The starting design is an antibody Fv, with a heavy chain (HC) and a light chain (LC), modelled against an antibiotic biosynthesis monooxygenase from Sphingobacterium. All structures and binding effects described here come from prediction, not laboratory measurement.

Target: MKIITRIWHGITKKEDADAYLNYLFDTGIKDYRSIKGNLSTKVLRRIDHDICHFMAITEWDSVNSIQEFAGETFEKARYYKEDKKYLLEFEEYVTHFETYVID

Starting design: VH: QVQLVQSGAEVKKPGASVKVSCKGSGYDFEDYDMHWVRQAPGQRLEWIGEIIIIIDVIKYNQKFKGRVTLTVDISASTAYMELSSLRSEDTAVYYCARSTEKAMMAIWGQGTLVTVSS VL: DVVMTQSPLSLPVTPGEPASISCRSSQSGENDWGVNRVNWYLQKPGQSPQLLIYGVSNRASGVPDRFSGSGSGTDFTLKISRVEAEDVGVYYCMQTLQEPLTFGQGTKVEIK

Predicted complex (target, then binder):
Amino acid sequence: MKIITRIWHGITKKEDADAYLNYLFDTGIKDYRSIKGNLSTKVLRRIDHDICHFMAITEWDSVNSIQEFAGETFEKARYYKEDKKYLLEFEEYVTHFETYVID
Amino acid sequence: QVQLVQSGAEVKKPGASVKVSCKGSGYDFEDYDMHWVRQAPGQRLEWIGEIIIIIDVIKYNQKFKGRVTLTVDISASTAYMELSSLRSEDTAVYYCARSTEKAMMAIWGQGTLVTVSS
Amino acid sequence: DVVMTQSPLSLPVTPGEPASISCRSSQSGENDWGVNRVNWYLQKPGQSPQLLIYGVSNRASGVPDRFSGSGSGTDFTLKISRVEAEDVGVYYCMQTLQEPLTFGQGTKVEIK
């Protein structure tokens, strides 16, 4: 089985970090977990001076499963309405990787 | 009940501009990308451009860049396409088309005929 | 730009018979993940285009199962297993992998 890792990155103001994390759980994370082919979901966070970096790292069993979340053009990032309240920039595309698991 | 309703037919002279509107209803307007496509008489469909409304990113077919402007009024749930420096070759039916979560250009407006004649 | 070439351009059919429309792209439609992105639209006389097939082979909501799509690389096909009178119109393929998005010339299906 070919595992595909999808990585989204975003930044907020430092003071918005907790609010945005909660928003992610209510939107993107909830939607990832609702899809059968989503094998795992991790959200990473790092404060860097006055900003907070977020990464959503998800693993998928196929491109088809990713498309259930992200649509036909799965390389595009999917944004939710209040992302513009928190995010300082909007990356149009996300990155996808072949995943090699080392036992 | 998702609908896209476009403004009425227009007759313009060469050199003028036209602004076609596309009002969306039955859905949250910000959440879905809007495309513009035209069809000249007897010719294939031709993509004009796209606006990704939620992040305000606009993509143009380079054939039209410099003459076309895509805008939205989110509070009115309306997208606009303005085409300037009109020529007779711009005579066509202009469509707006909304994507869904899964597919591009899934839901289409009724079309707006723009006729450019002297 | 990716050029989409359809054949035939005109397809007279008898109701109840199968029909097949070919679409060829000037460049491979596959991305790094082997995903082909070709959509099919039907424009009935006097109407706006309607989506039939997206992502090569997925039927849009409400589209009858007599419509099917297939293909890979540069060659894509729309099939109608049993043509009905309401299937007349012009069929367009469109590639969605590379901008500008481009359509084929259209295939006019009509009852003979």
């Amino acid at each position: 089985m070919k595992i595909i890792t999808r990585i989204w990155h975003g930044i907020t103001k430092k003071e918005d970090a907790d609010a945005y994390l909660n928003y992610l759980f209510d939107t993107g994370i909830k939607d990832y977990r609702s899809i059968k082919g989503n094998l795992s979901t991790k959200v990473l966070r790092r404060i860097d001076h006055d900003i907070c970096h977020f990464m959503a790292i998800t693993e998928w069993d196929s491109v088809n499963s990713i498309q259930e979340f992200a649509g036909e053009t799965f390389e595009k990032a999917r944004y939710y309405k209040e992302d513009k309240k928190y995010l300082l920039e909007f990356e149009e595309y996300v990155t996808h990787f072949e995943t090699y698991v080392i036992d | 009940q998702v609908q896209l309703v476009q403004s009425g037919a227009e007759v313009k002279k060469p050199g003028a501009s036209v602004k076609v509107s596309c009002k969306g209803s039955g859905y949250d307007f910000e959440d879905y990308d809007m495309h513009w496509v035209r069809q000249a008489p007897g010719q294939r469909l031709e993509w004009i451009g796209e606006i990704i409304i939620i992040i305000d990113v606009i993509k143009y077919n380079q054939k039209f860049k410099g003459r076309v402007t895509l805008t939205v009024d989110i509070s009115a749930s309306t997208a606009y396409m303005e085409l300037s420096s009109l020529r007779s070759e711009d005579t066509a039916v202009y469509y707006c088309a909304r994507s869904t979560e899964k597919a591009m250009m899934a839901i289409w407006g009724q079309g707006t005929l723009v006729t450019v004649s002297s | 730009d990716v050029v989409m070439t359809q054949s035939p351009l005109s397809l007279p059919v008898t109701p109840g018979e199968p029909a097949s429309i070919s679409c060829r792209s000037s460049q491979s439609g596959e991305n790094d993940w082997g995903v082909n992105r070709v959509n099919w639209y039907l424009q009935k006389p006097g109407q706006s285009p309607q989506l039939l097939i997206y992502g090569v082979s997925n039927r849009a909501s409400g589209v009858p199962d007599r419509f099917s799509g297939s293909g890979s690389g540069t060659d894509f096909t729309l099939k109608i297993s049993r043509v009905e009178a309401e299937d007349v119109g012009v069929y367009y393929c469109m590639q969605t992998l590379q901008e500008p998005l481009t359509f084929g010339q259209g295939t006019k299906v009509e009852i003979k």

Residues are numbered sequentially along each chain, not by an antibody scheme. The Fv sits mainly on target loops. HC Asp28 and Glu30 pair with target Lys81 and Lys84, HC Asp33 and Glu50 share target Lys76, and HC Ile54 and Ile55 rest against target Tyr79. HC CDR3 and LC CDR1 both hydrogen-bond to target Glu72, while LC Trp33 covers a largely hydrophobic patch around target Phe74.

## Trial 1: HC E30R and I55Y

HC Glu30 forms a salt bridge with target Lys84, and HC Ile55 lies against target Tyr79 and Phe90. The variant is predicted to be strongly affinity-lowering relative to the parent sequence, meaning the best design so far. No reliable complex emerges. Charge repulsion from arginine and crowding by tyrosine are both plausible causes.

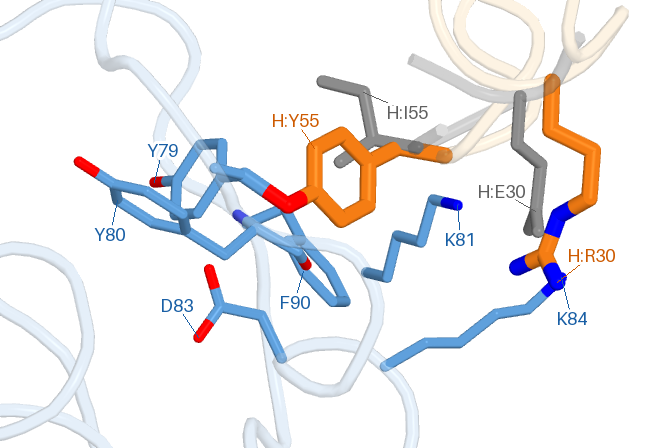
HC I55Y and E30R near target Tyr79, Lys84 and Phe90, with old side chains gray, new ones orange and target residues blue. These views use one predicted model apiece and draw its polar contacts as dashes; only those that persist from model to model count as bonds in the text.

## Trial 2: HC I54W and I55V

HC Ile54 contacts target Tyr79, Tyr80 and Lys81, beside HC Ile55 on Tyr79 and Phe90. Predicted binding is down against the parent sequence. The variant cannot be placed confidently, but enlarging one side chain while shortening its neighbor may spoil the fit to this aromatic surface.

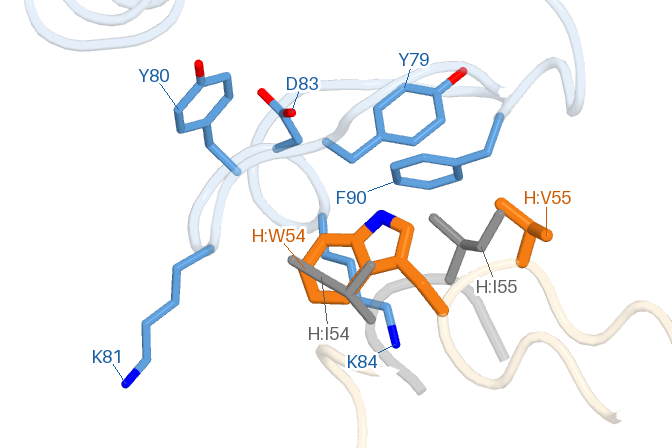
HC I54W and I55V with target Tyr79, Tyr80, Lys81 and Phe90.

## Trial 3: HC K59L and LC T96R

HC Lys59 bridges to target Glu92 and hydrogen-bonds to Tyr93, though it lies near the like-charged target Lys76. LC Thr96 grazes target Glu72 and Thr73. The variant's computed affinity sinks far below that of the parent sequence. Its contacts are uncertain. Leucine cannot replace lysine's polar bonds, and arginine may fit poorly, so either swap could be responsible.

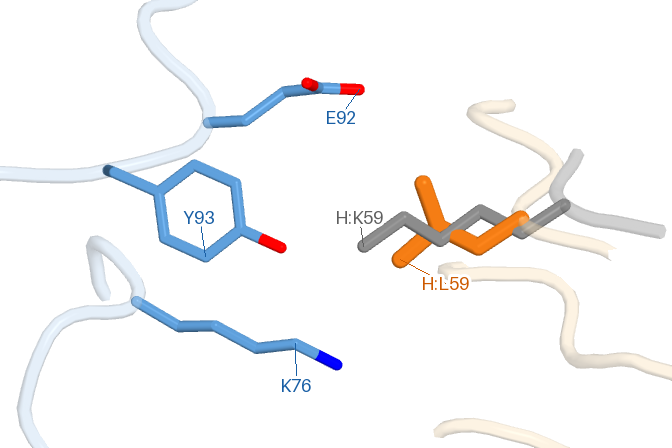
HC K59L with target Lys76, Glu92 and Tyr93.

## Trial 4: HC E101N

HC Glu101 shares a main-chain hydrogen bond with target Gly71. With E101N in place, modelled binding is about the same, and the parent sequence stays. Asparagine only brushes target Ala70, Gly71 and Glu72, suggesting that the original bond contributes little.

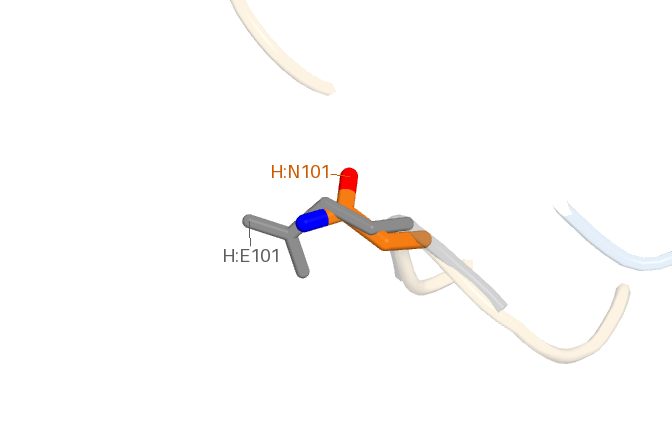
HC E101N, with no target residue near enough to draw.

## Trial 5: HC D33S and I55L

HC Asp33 pairs with target Lys76, while HC Ile55 meets target Tyr79 and Phe90. In models of the complex, the variant binds far less favorably than the parent sequence. No dependable structure results. Serine gives up a complementary charge and leucine changes the packing shape, and both may matter.

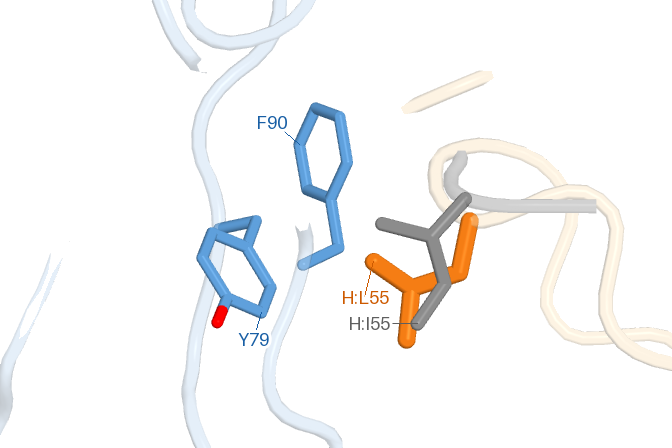
HC I55L with target Tyr79 and Phe90.

## Trial 6: HC E50W

HC Glu50 also forms a salt bridge with target Lys76. The prediction classes E50W as affinity-lowering. The binding geometry is unresolved, but a bulky neutral ring is presumably a poor substitute for a carboxylate facing lysine.

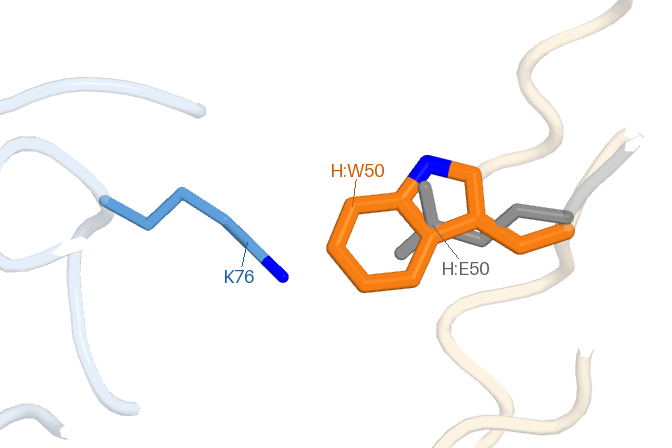
HC E50W with target Lys76.

## Trial 7: HC D31Y and LC W33Q

HC Asp31 only skims target Lys81, whereas LC Trp33 spreads over target Lys2, Ile4, Val63, Phe74 and His96 through Glu98. Computed binding is down against the parent sequence. The new contacts cannot be assigned. Losing the broad aromatic surface is the likelier cause, although neither swap is tested alone.

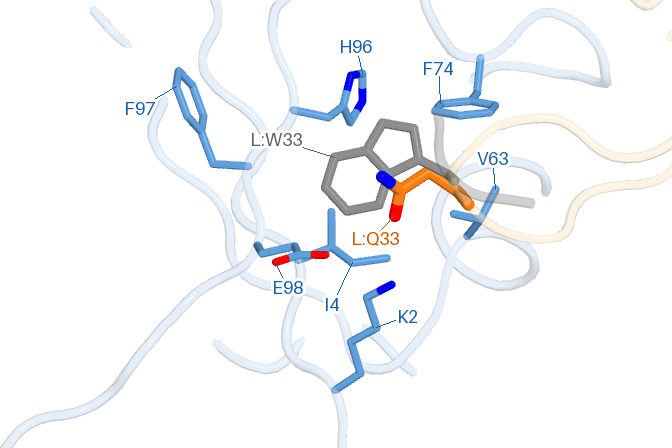
LC W33Q with target Ile4, Val63, Phe74, His96 and Phe97.

## Trial 8: HC I55L

This swap alone alters the HC Ile55 contact with target Tyr79 and Phe90. Predicted affinity falls below that of the parent sequence, and no trustworthy pose is found. Leucine matches isoleucine in size and hydrophobicity, so branching probably matters here. The larger drop in trial 5 suggests that HC D33S carries its own cost.

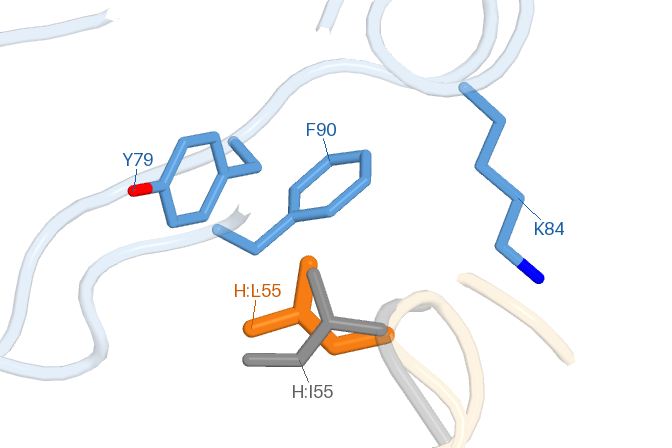
HC I55L with target Tyr79, Lys84 and Phe90.

## Trial 9: LC T96F

LC Thr96 makes only glancing contact with target Glu72 and Thr73. With T96F in place, predicted binding is stronger, and the swap enters the parent sequence. Phenylalanine presses against both residues, probably filling space that threonine leaves open. Elsewhere, HC Ile55 gains packing with target Glu92, while HC Ile54 loses its packing with target Lys81 and LC Arg37 with target Glu72. LC Asn31 loses its hydrogen bond to target Glu75.

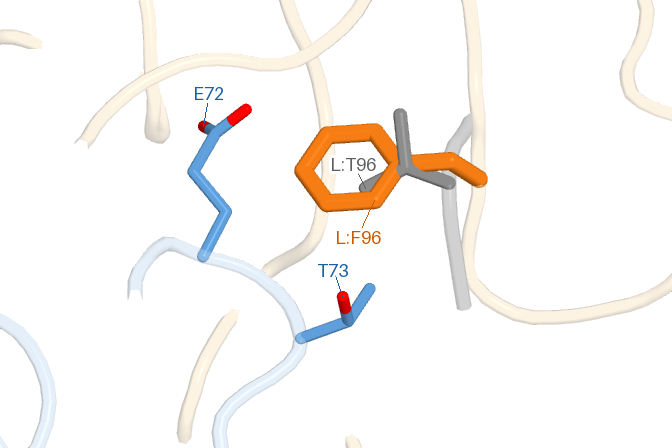
LC T96F with target Glu72 and Thr73.

## Trial 10: LC R37K

LC Arg37 hydrogen-bonds to the target Glu72 backbone, leans on Thr73 and forms a salt bridge with Glu75. In the modelled complex, R37K binds more favorably than the parent sequence and is carried forward. Lysine keeps both polar contacts but gives up the packing. LC Asn31 regains target Glu75, and LC Val35 settles against target Phe74, so the slimmer cation may let the loop seat better.

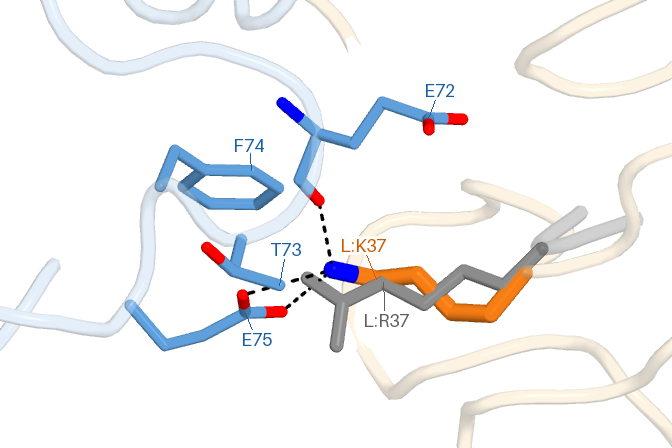
LC R37K with target Glu72, Thr73, Phe74 and Glu75.

## Trial 11: HC V57L and M104I

HC Val57 hardly reaches target Glu92, and HC Met104 bonds through its backbone to target Glu72. The variant is predicted to be affinity-enhancing, and both swaps are kept. HC Ile104 preserves the backbone bond. HC Leu57 and Lys59 now pack against target Glu92 in place of HC Ile52, and HC Ile54 recovers target Lys81, although LC Glu99 comes near the like-charged target Glu92. Leucine's longer reach may help, but the credit cannot be divided.

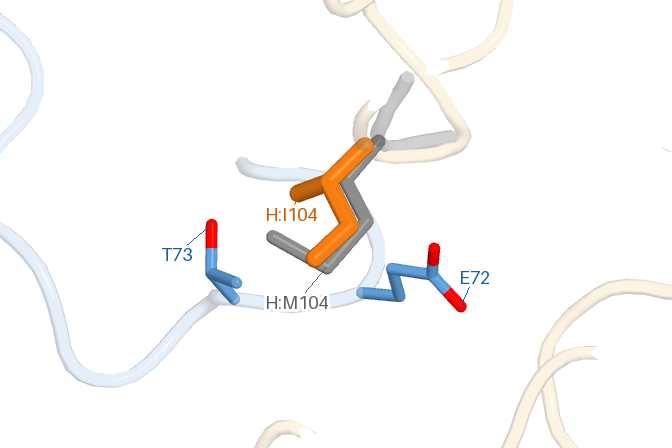
HC M104I with target Glu72 and Thr73.

## Trial 12: LC W33L

LC Trp33 now covers target Ile4, Val63, Phe74 and His96 through Glu98. Predicted binding is flat against the parent sequence, which keeps tryptophan. Leucine retains target Val63, Phe74 and His96, while HC Ile52 gains contact with target Lys76. Hydrophobic coverage of this part of the patch may be enough.

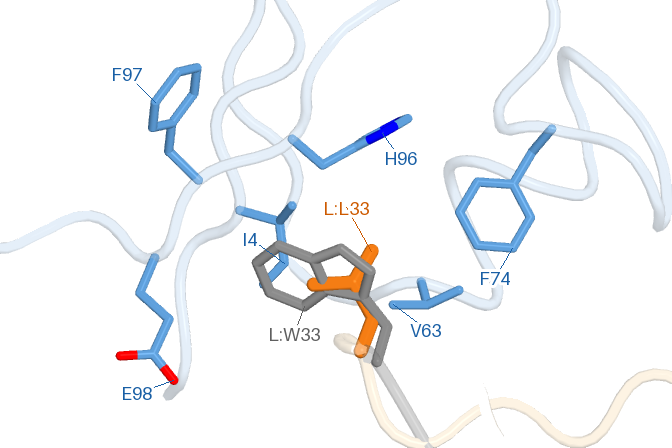
LC W33L with target Ile4, Val63, Phe74, His96 and Phe97.

## Trial 13: HC K102Q and LC G29L

HC Lys102 shares a main-chain hydrogen bond with target Glu72, and LC Gly29 has no persistent target contact. Expected affinity rises above that of the parent sequence, and both swaps are adopted. Glutamine keeps that bond and adds hydrogen bonds to the backbone of target Gln67 and Glu68, while leucine still makes no stable contact. The amide may suit this helix backbone, but an indirect effect of LC Leu29 on its loop is also possible.

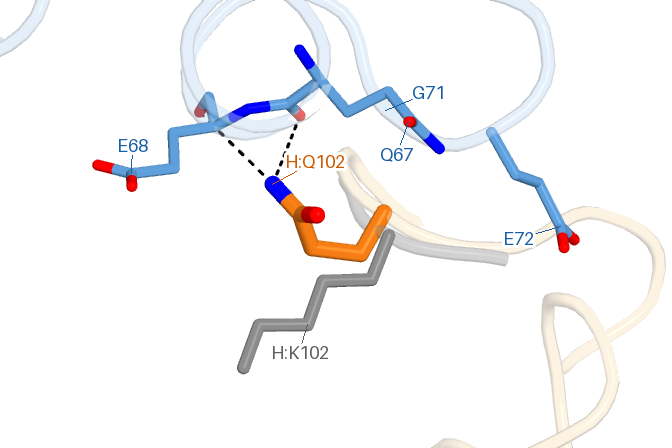
HC K102Q with target Gln67, Glu68, Gly71 and Glu72.

## Trial 14: LC W33H and K37L

LC Trp33 covers the patch around target Phe74, and LC Lys37 holds target Glu75 and the Glu72 backbone. With both swaps in place, modelled binding is far weaker than for the parent sequence. Histidine keeps only target Phe74 and His96, and leucine merely grazes Glu72. Losing lysine's polar bonds along with hydrophobic coverage probably outweighs a salt bridge regained between HC Asp33 and target Lys76.

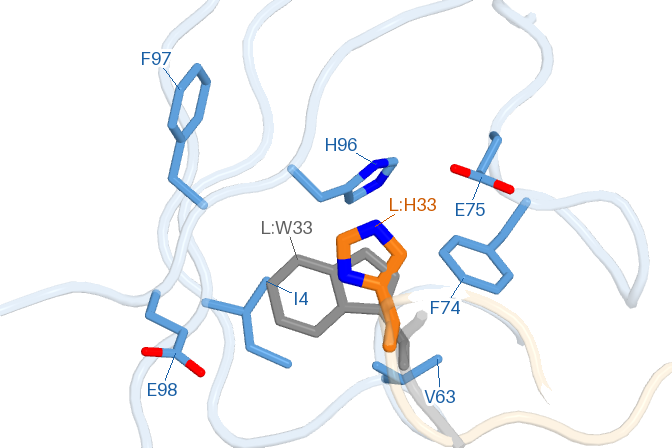
LC W33H with target Val63, Phe74, Glu75 and His96.

## Trial 15: HC E101Q

HC Glu101 by now forms a salt bridge with target Arg78. In the computed complex, E101Q binds about as favorably as the parent sequence and is not adopted. Glutamine lies against target Arg78 and hydrogen-bonds to the Phe69 backbone, which may offset the lost charge pair.

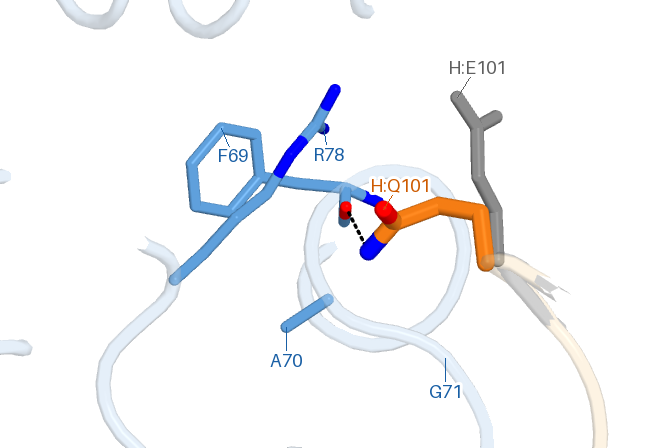
HC E101Q with target Phe69, Ala70, Gly71 and Arg78.

## Trial 16: HC E101Q and Q102K

HC Glu101 pairs with target Arg78, and HC Gln102 bonds to the backbone of target Gln67, Glu68 and Glu72. The variant is predicted to be affinity-preserving, and the parent sequence stays. HC Lys102 keeps only the Glu72 bond, while HC Gln101 reaches the backbone of target Glu68 and Phe69. Either one glutamine can stand in for the other, or the extra bonds of HC Gln102 matter little.

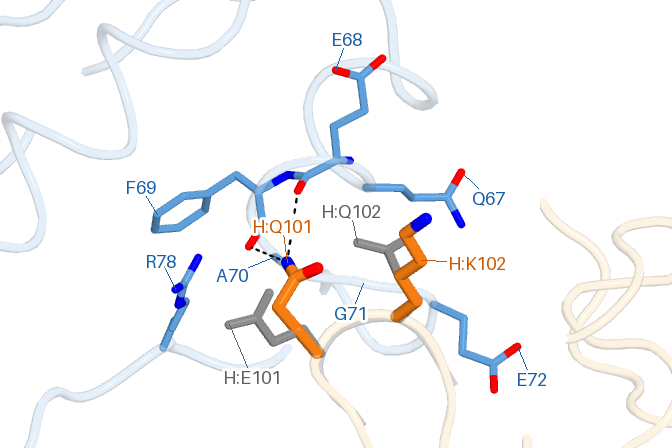
HC E101Q and Q102K with target Gln67, Glu68, Phe69, Glu72 and Arg78.

## Trial 17: HC K59Y

HC Lys59 both packs and forms a salt bridge with target Glu92, and hydrogen-bonds to Tyr93. Predicted binding is down against the parent sequence. Tyrosine touches and hydrogen-bonds to target Glu92 but loses the salt bridge and the Tyr93 bond, suggesting that a neutral donor cannot replace this cation.

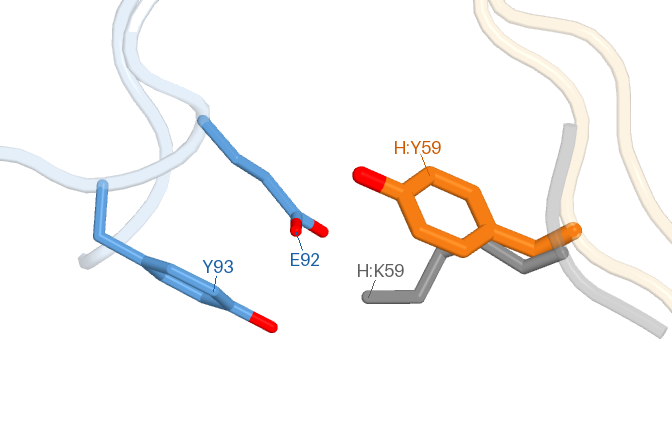
HC K59Y with target Glu92 and Tyr93.

## Overall design and target preferences

The best design is that of trial 13, predicted to bind far more strongly than the start. It carries HC V57L, K102Q and M104I with LC G29L, R37K and T96F.

Final design: VH: QVQLVQSGAEVKKPGASVKVSCKGSGYDFEDYDMHWVRQAPGQRLEWIGEIIIIIDLIKYNQKFKGRVTLTVDISASTAYMELSSLRSEDTAVYYCARSTEQAIMAIWGQGTLVTVSS VL: DVVMTQSPLSLPVTPGEPASISCRSSQSLENDWGVNKVNWYLQKPGQSPQLLIYGVSNRASGVPDRFSGSGSGTDFTLKISRVEAEDVGVYYCMQFLQEPLTFGQGTKVEIK

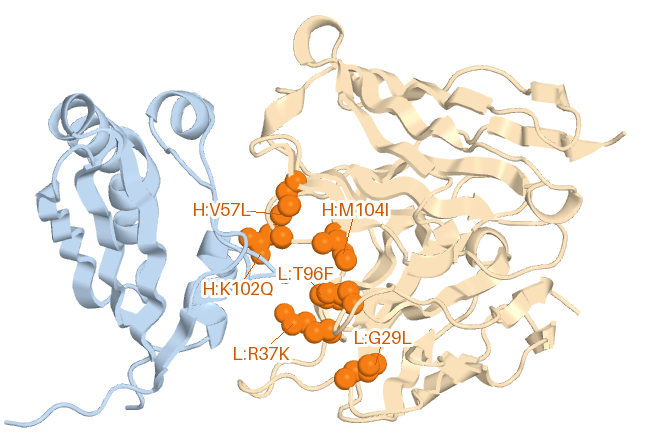
The final complex, with the target pale blue, the binder pale orange and side chains that differ from the start as orange spheres.

The predictions favor a close fit around the target loop from Glu72 to Glu75, most clearly through phenylalanine at LC 96 and lysine at LC 37. Tryptophan or leucine serves at LC 33. They also favor complementary charges, with HC Glu50 facing target Lys76, HC Lys59 facing target Glu92 and, less certainly, acids at HC 30 and 33. Isoleucine suits HC 55, and probably HC 54, against target Tyr79. HC Leu57, Gln102 and Ile104 and LC Leu29 are supported only in pairs, while HC 101 tolerates an acid or an amide. The predictions disfavor removing the charges at HC 50 and 59 or reshaping HC 55 and, on evidence from paired swaps, placing a polar residue at LC 33 or an uncharged one at LC 37.